Biochemist: The target is a WSC domain-containing protein from Owenia fusiformis, possibly a single domain of it, and the binder is a nanobody, numbered sequentially.

Target: MIPTPICLAIVFYLGCFKDRAHVAGARDMDGLGLPHGFQHQEMTIEICTNYCRTRGFKYAGVQWAYSCYCADKFGKYGNAAESACKMACKGNPNQDCGGDERNGIFLVR

Starting nanobody: QVKLEESGGGLVQAGGSLRLSCAASGRLSSDYVLGWFRQTPGKERELVAAIMGSGSITHYADSVKGRFTISRDNAKSTVYLQMNSLKPEDTAVYYCAAYNILSSPKYWGPGTQVTVSS

Modelled complex:
């Protein structure tokens, strides 16, 4: 049983944002230094936001159903349509985990 | 099920103030976020401000910090956006949104137009 952590009360969705996946060094959220982010085959918003928060980042971005990016800044390519961030999370089909080159971005504290 | 209705939009001169209201019907749990987004023609919706439904935790877009204040009256299930020092760049349709802290917005209001003339 995973306890309800106090830190979940500090998570806010900020929007759907464009990313560039196919050019080295071009990621909008590159704080992890991982070209494909942190990947989890049962990804949920909780997994990504907790991953980024415990590593001291301000923002968590979910992408492509199972990828997670962390950063202290974002938005270099601007907003995307909200419909572009509706790909279901691999670990929870009732949550949205971004889309193809689209980060659903959350504030984490 | 939550239904949202915005009010308070209108025409205002640059430098003026306006207060938007969003009435929420239905039950809002303590882990709901209430937020204001805005959209100008040809651009995507952007977050303006958000407040957690149970507390005073807030977030503002950089472009409105110091000028806009989000607040909530939990007894009335209403969220407010006080907009001061308005600029023509603030002209947009303003949407109220409600969402669980672990999700993107699920409920949207129909929007209210704010027009700031120079």
């Amino acid at each position: 049983m995973i306890p309800t952590p106090i830190c979940l009360a500090i998570v806010f969705y900020l929007g759907c944002f464009k990313d560039r996946a196919h050019v080295a060094g071009a990621r909008d959220m590159d704080g992890l230094g991982l070209p494909h982010g942190f990947q989890h085959q049962e990804m949920t918003i909780e997994i990504c936001t907790n991953y980024c928060r415990t590593r001291g980042f301000k923002y968590a971005g979910v992408q492509w159903a199972y990828s997670c990016y962390c950063a202290d800044k974002f938005g270099k390519y601007g907003n995307a349509a909200e419909s572009a961030c509706k790909m279901a999370c691999k670990g929870n089909p009732n949550q949205d985990c971004g889309g193809d080159e689209r980060n659903g971005i959350f504030l984490v504290r | 099920q939550v239904k949202l209705e915005e009010s308070g939009g209108g025409l205002v001169q640059a430098g003026g103030s306006l207060r938007l209201s969003c009435a929420a019907s239905g039950r809002l749990s303590s882990d709901y976020v209430l937020g204001w987004f805005r959209q100008t023609p040809g651009k995507e919706r952007e977050l303006v401000a958000a407040i957690m439904g149970s507390g005073s935790i807030t977030h503002y877009a950089d472009s409105v910090k110091g000028r806009f204040t989000i607040s909530r009256d939990n007894a009335k299930s209403t969220v407010y956006l006080q907009m001061n020092s308005l600029k023509p760049e603030d002209t947009a349709v303003y949407y109220c949104a409600a969402y669980n802290i672990l999700s993107s917005p699920k409920y949207w209001g129909p929007g209210t137009q704010v027009t700031v003339s120079s």

Where is the site?

Structural biologist: It centres on the target's strand from Ile10 to Leu14, with neighbouring strands, helices and loops. Every structure and outcome here is computed, with no binding measurements behind it.

Biochemist: Is binding preserved, improved or reduced following Lys106→Arg, at a nanobody CDR3 position with no lasting target contact?

Structural biologist: Preserved, in the prediction. Arginine finds no steady partner either, so the starting design stays.

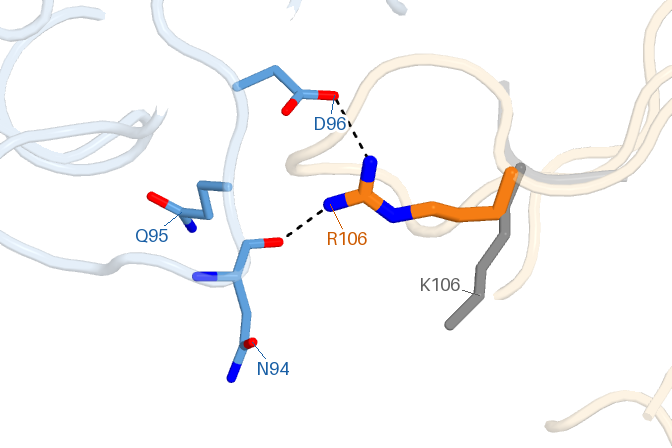
Lys106→Arg near target Asn94, Gln95 and Asp96, with the old side chain gray, the new one orange and target residues blue. Throughout, dashed lines are the polar contacts of just the one model drawn; the text goes by what most predictions agree on, which may be fewer bonds.

Biochemist: CDR3's Tyr99 rests against target Tyr13 and hydrogen-bonds to its backbone. Would Tyr99→Lys make a stronger or weaker candidate?

Structural biologist: Far weaker, the model suggests, with no reliable placement on the target. Flexible, charged lysine probably cannot stand in for the aromatic ring.

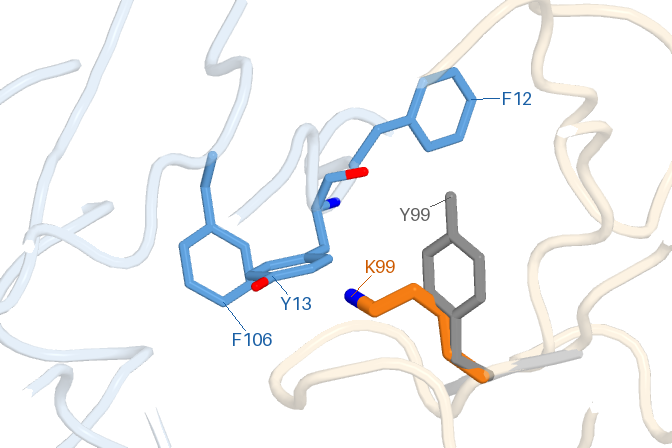
Tyr99→Lys overlaid on the earlier pose, beside target Phe12, Tyr13 and Phe106.

Biochemist: CDR1's Val33 touches target Phe12, and CDR3's Pro105 touches target Tyr13. Is Val33→Thr + Pro105→Trp enhancing, neutral or detrimental?

Structural biologist: Strongly detrimental to predicted affinity, leaving no trustworthy arrangement. Either polarity beside the phenylalanine or bulk in place of proline could be responsible.

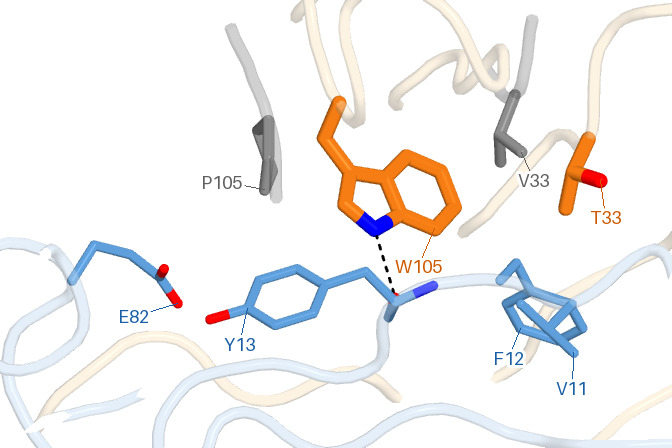
Val33→Thr + Pro105→Trp with target Phe12, Tyr13 and Glu82.

Biochemist: CDR2's His59 lies against target Phe12, Leu14 and Leu107. What is the direction of any change with His59→Lys?

Structural biologist: Steeply downward for computed binding, and the docking becomes uncertain. That hydrophobic patch probably accepts a ring more readily than a positive charge.

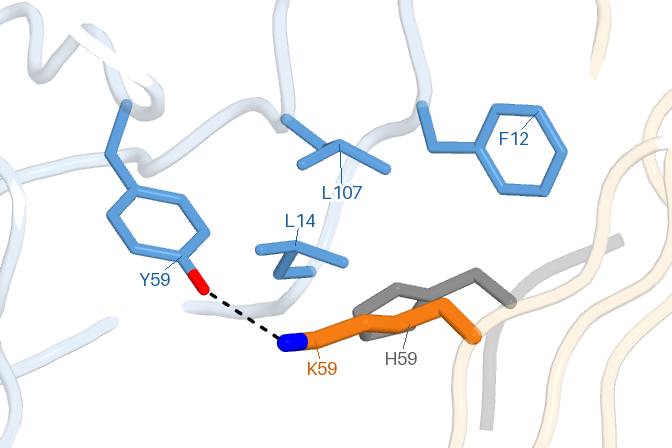
His59→Lys among target Phe12, Leu14, Tyr59 and Leu107.

Biochemist: CDR3's Ser104 touches target Tyr13 and hydrogen-bonds to target Lys86 and Asp96. If the design acquires Ser104→Leu, where would binding move?

Structural biologist: Probably nowhere; the prediction stays about flat, and serine remains. Leucine meets target Tyr13, Cys85, Asp96 and Phe106, while binder Met52 reaches target Ile10. Added packing may offset the lost hydrogen bonds.

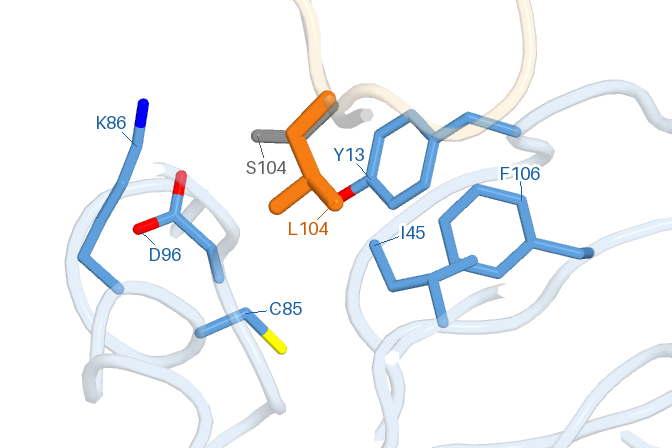
Ser104→Leu with target Tyr13, Cys85, Lys86, Asp96 and Phe106.

Biochemist: CDR3's Ile101 only grazes target Val11, Phe12 and Phe106. What does Ile101→Ala do to the strength of the complex?

Structural biologist: Strengthens it, as modelled, making this the best design so far. Alanine sits against target Phe12 and forms a backbone-to-backbone hydrogen bond with target Tyr13. Binder His59 trades target Leu107 for Tyr59, and binder Ser104 loses its bond to target Asp96. A smaller side chain plausibly lets the main chains approach each other.

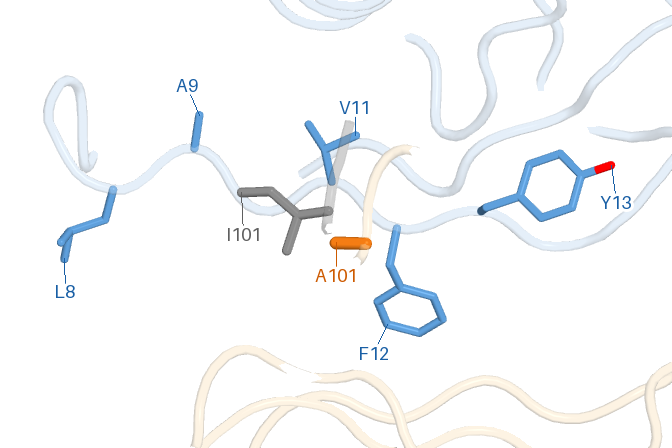
Ile101→Ala beside target Val11, Phe12 and Tyr13.

Biochemist: Binder Tyr99 and Ala101 now both bond to target Tyr13's backbone. Does Tyr99→Arg + Ala101→Leu preserve, improve or reduce binding?

Structural biologist: Predicted binding is greatly reduced, and no convincing complex emerges. Losing the ring, crowding the backbone contact, or both could explain it.

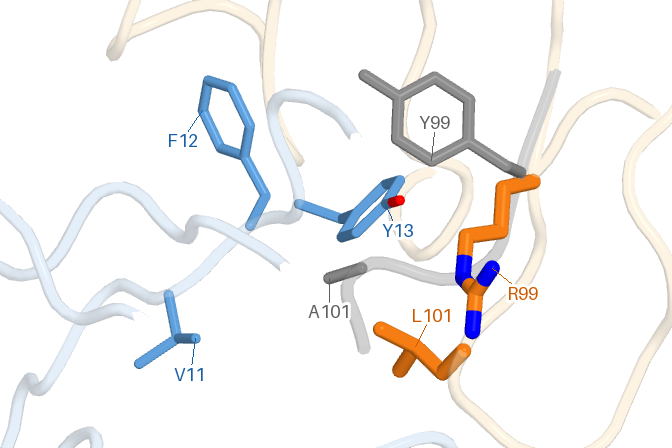
Tyr99→Arg + Ala101→Leu overlaid on the earlier pose, with target Val11, Phe12 and Tyr13.

Biochemist: Binder His59 now touches target Phe12, Leu14, Tyr59 and Phe74, while binder Tyr99 holds target Tyr13. Is His59→Leu + Tyr99→Met a stronger or weaker candidate?

Structural biologist: Much weaker, by prediction, without a dependable binding geometry. Hydrophobicity alone seems insufficient at one or both positions; ring shape or hydrogen bonding may matter too.

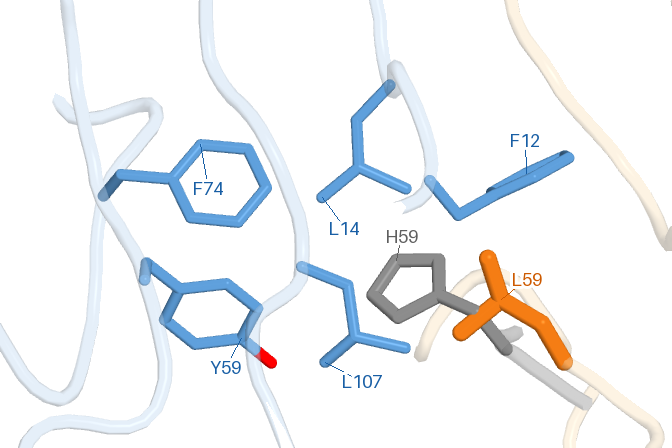
His59→Leu among target Phe12, Leu14, Tyr59 and Phe74.

Biochemist: Binder Tyr99 still engages target Tyr13, and binder Lys106 has no regular partner. How would you classify Tyr99→Trp + Lys106→Arg?

Structural biologist: Enhancing for computed affinity, so both replacements carry forward. Tryptophan keeps the hydrogen bond to target Tyr13's backbone, arginine stays unengaged, and binder Lys65 comes near the similarly charged target Lys58. Arginine alone is neutral in the starting design, which points to tryptophan, though the contacts don't explain the gain.

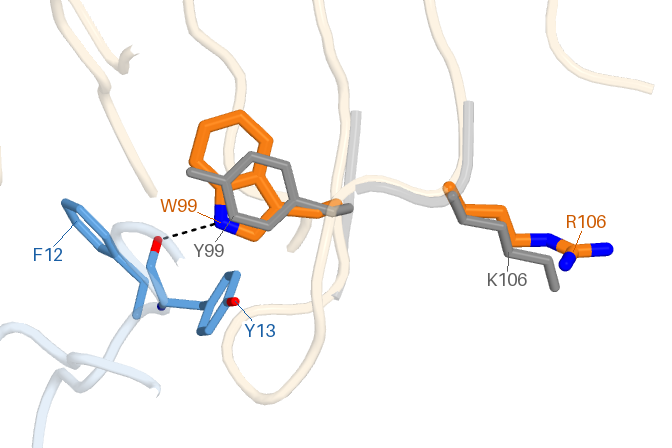
Tyr99→Trp + Lys106→Arg with target Phe12 and Tyr13.

Biochemist: CDR2's Ala50 sits against target Phe12, and CDR3's Ser103 brushes target Tyr13. Which way does binding go with Ala50→Ser + Ser103→Arg?

Structural biologist: Sharply downward in the model. Binder Ser50 scarcely reaches target Phe12, although binder Arg103 bonds to target Asn94's backbone, and binder Trp99 and Pro105 gain packing against target Tyr13 and Glu82, respectively. Weaker nonpolar contact with the phenylalanine may outweigh those gains, but neither replacement is isolated.

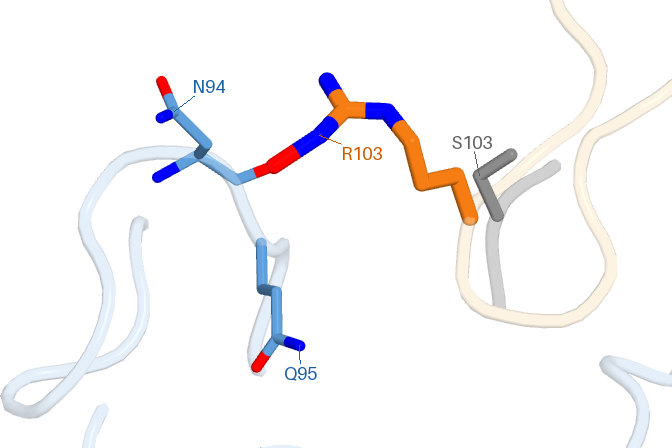
Ser103→Arg near target Asn94 and Gln95.

Biochemist: Suppose the best design so far acquires Trp99→Lys + Ala101→Val, changing both partners of target Tyr13's backbone. Where would binding move?

Structural biologist: Far downward, most likely; the prediction settles on no credible complex. Lysine alone at binder position 99 is already damaging in the starting design, and branched valine may also obstruct the backbone approach.

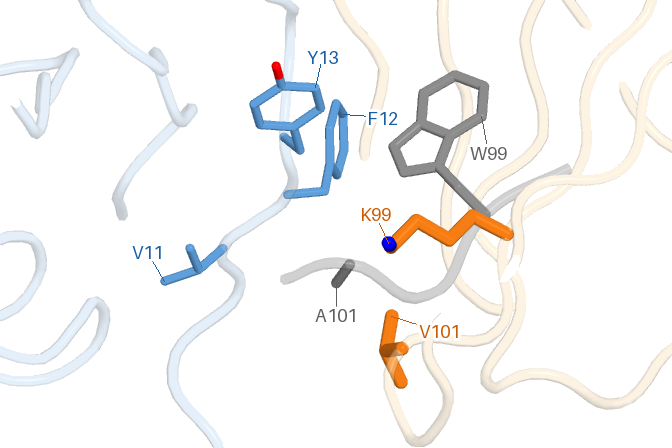
Trp99→Lys + Ala101→Val overlaid on the earlier pose, beside target Val11, Phe12 and Tyr13.

Biochemist: CDR3's Leu102 contacts target Val11 and Ile45, and its Pro105 meets target Tyr13. What does Leu102→Met + Pro105→Tyr do to the complex?

Structural biologist: Weakens it, as computed. Methionine touches target Ile45 and Glu46, but the new tyrosine makes no lasting contact. Binder Ser104 regains its bond to target Asp96, and binder Arg106 reaches target Tyr13 and Leu14's backbone. These may not repay the loss of proline's packing and rigidity, though methionine could share the blame.

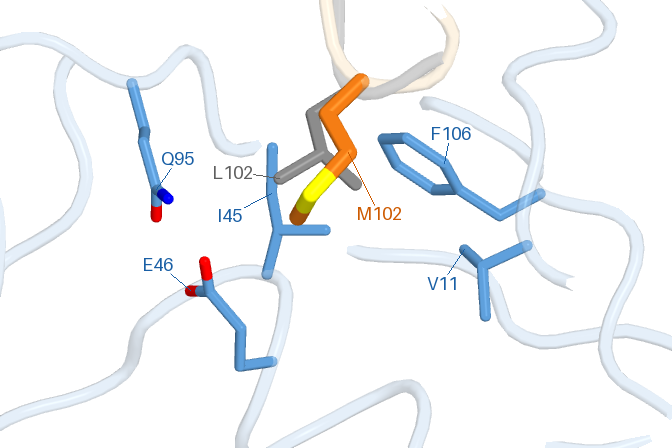
Leu102→Met with target Val11, Ile45 and Glu46.

Biochemist: Binder Leu102 leans on target Val11 and Ile45, while binder Ser104 engages target Tyr13 and Lys86. Would the Leu102→Ile + Ser104→Leu variant be stronger or weaker?

Structural biologist: It is expected to be far weaker, with its placement unresolved. Ser104→Leu alone is neutral in the starting design, so isoleucine's branching is a suspect, but the altered loop might also tolerate that leucine less well.

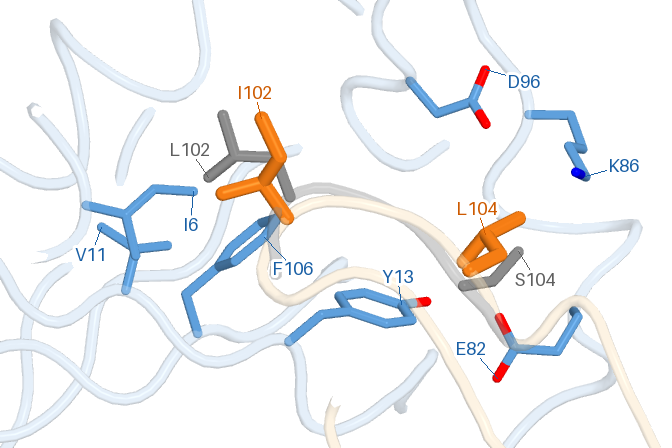
Leu102→Ile + Ser104→Leu with target Val11, Tyr13, Lys86 and Asp96.

Biochemist: In CDR2, Gly55 has no consistent contact, and Ile57 lies against target Ile10 and Arg109. Is Gly55→Ser + Ile57→Val enhancing, neutral or detrimental?

Structural biologist: Enhancing, by prediction, and this becomes the best design so far. Valine keeps the same partners and serine has none, while binder Lys65 no longer sits near target Lys58. Reduced repulsion might contribute, but neither replacement can take individual credit.

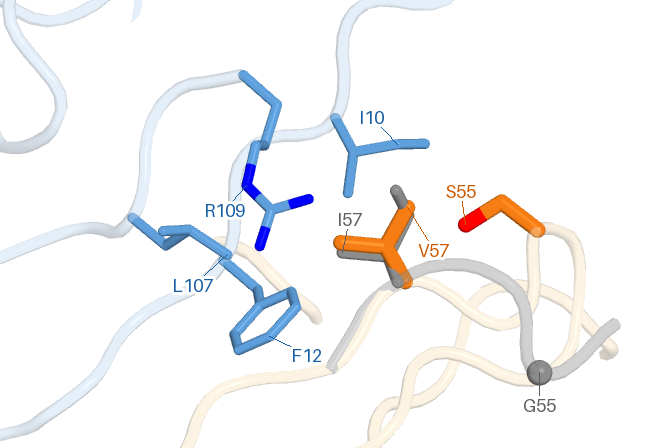
Gly55→Ser + Ile57→Val with target Ile10, Phe12, Leu107 and Arg109.

Biochemist: With binder Ser55 free of steady contacts, does Ser55→Asp shift binding in either direction?

Structural biologist: No appreciable shift is predicted, so serine stays. Aspartate just skims target Ile10; binder Leu102 recovers contact with target Val11, and binder Val57 loses target Arg109. The position seems peripheral.

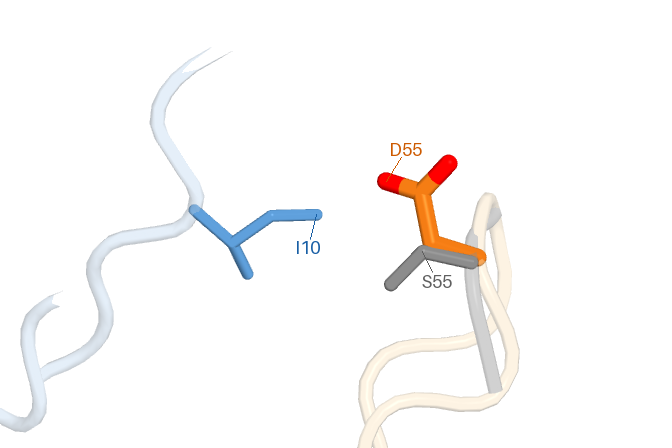
Ser55→Asp beside target Ile10.

Biochemist: Binder Leu102 currently touches target Ile45, and binder Ser104 engages target Tyr13 and Lys86. With Leu102→Met + Ser104→Tyr, where would binding move?

Structural biologist: A long way down, the model suggests. Methionine meets target Ile45 and Glu46; tyrosine meets target Tyr13 and Glu82 but lacks the bond to Lys86. Binder Pro105 leaves target Tyr13, and binder Lys65 again nears target Lys58. The bulky tyrosine may displace proline, although the replacements' effects cannot be separated.

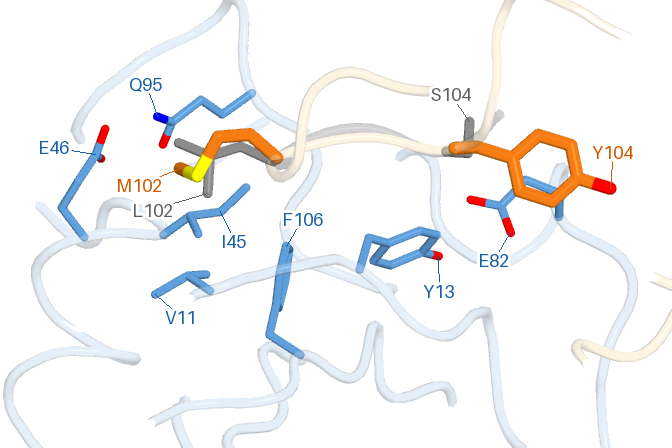
Leu102→Met + Ser104→Tyr with target Tyr13, Ile45, Glu46 and Glu82.

Biochemist: Which design is best overall?

Structural biologist: The one carrying Gly55→Ser + Ile57→Val + Tyr99→Trp + Ile101→Ala + Lys106→Arg. It is predicted to bind far better than the start, with a confidently modelled interface.

Final nanobody: QVKLEESGGGLVQAGGSLRLSCAASGRLSSDYVLGWFRQTPGKERELVAAIMGSSSVTHYADSVKGRFTISRDNAKSTVYLQMNSLKPEDTAVYYCAAWNALSSPRYWGPGTQVTVSS

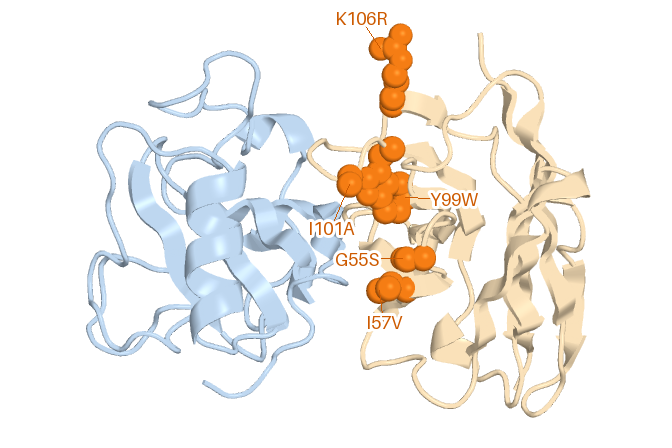
The final complex, with the target pale blue, the binder pale orange and side chains that differ from the start as orange spheres.

Biochemist: What does this target want from a binder?

Structural biologist: The predictions favor a close fit around target Phe12 and Tyr13. In CDR3, that means a hydrogen-bonding aromatic at 99, apparently tryptophan for preference, and a small alanine at 101, both engaging target Tyr13's backbone. Binder Ser104 and Pro105 lie against that tyrosine, while binder Leu102 covers target Ile45.

Target Phe12 is surrounded by the binder's nonpolar Val33, Ala50 and Met52 and the ring of His59. At the edges, binder Val57 and Thr58 engage target Arg109, and framework Glu44 meets the target's loop from Asn79 to Ala81.

Binder positions 55 and 106 look tolerant. The predictions disfavor lysine at 59 or 99 and, with less certainty because the replacements come paired, larger residues at 101, aromatics at 104 or 105, hydroxyl groups at 33 or 50, and methionine or isoleucine at 102.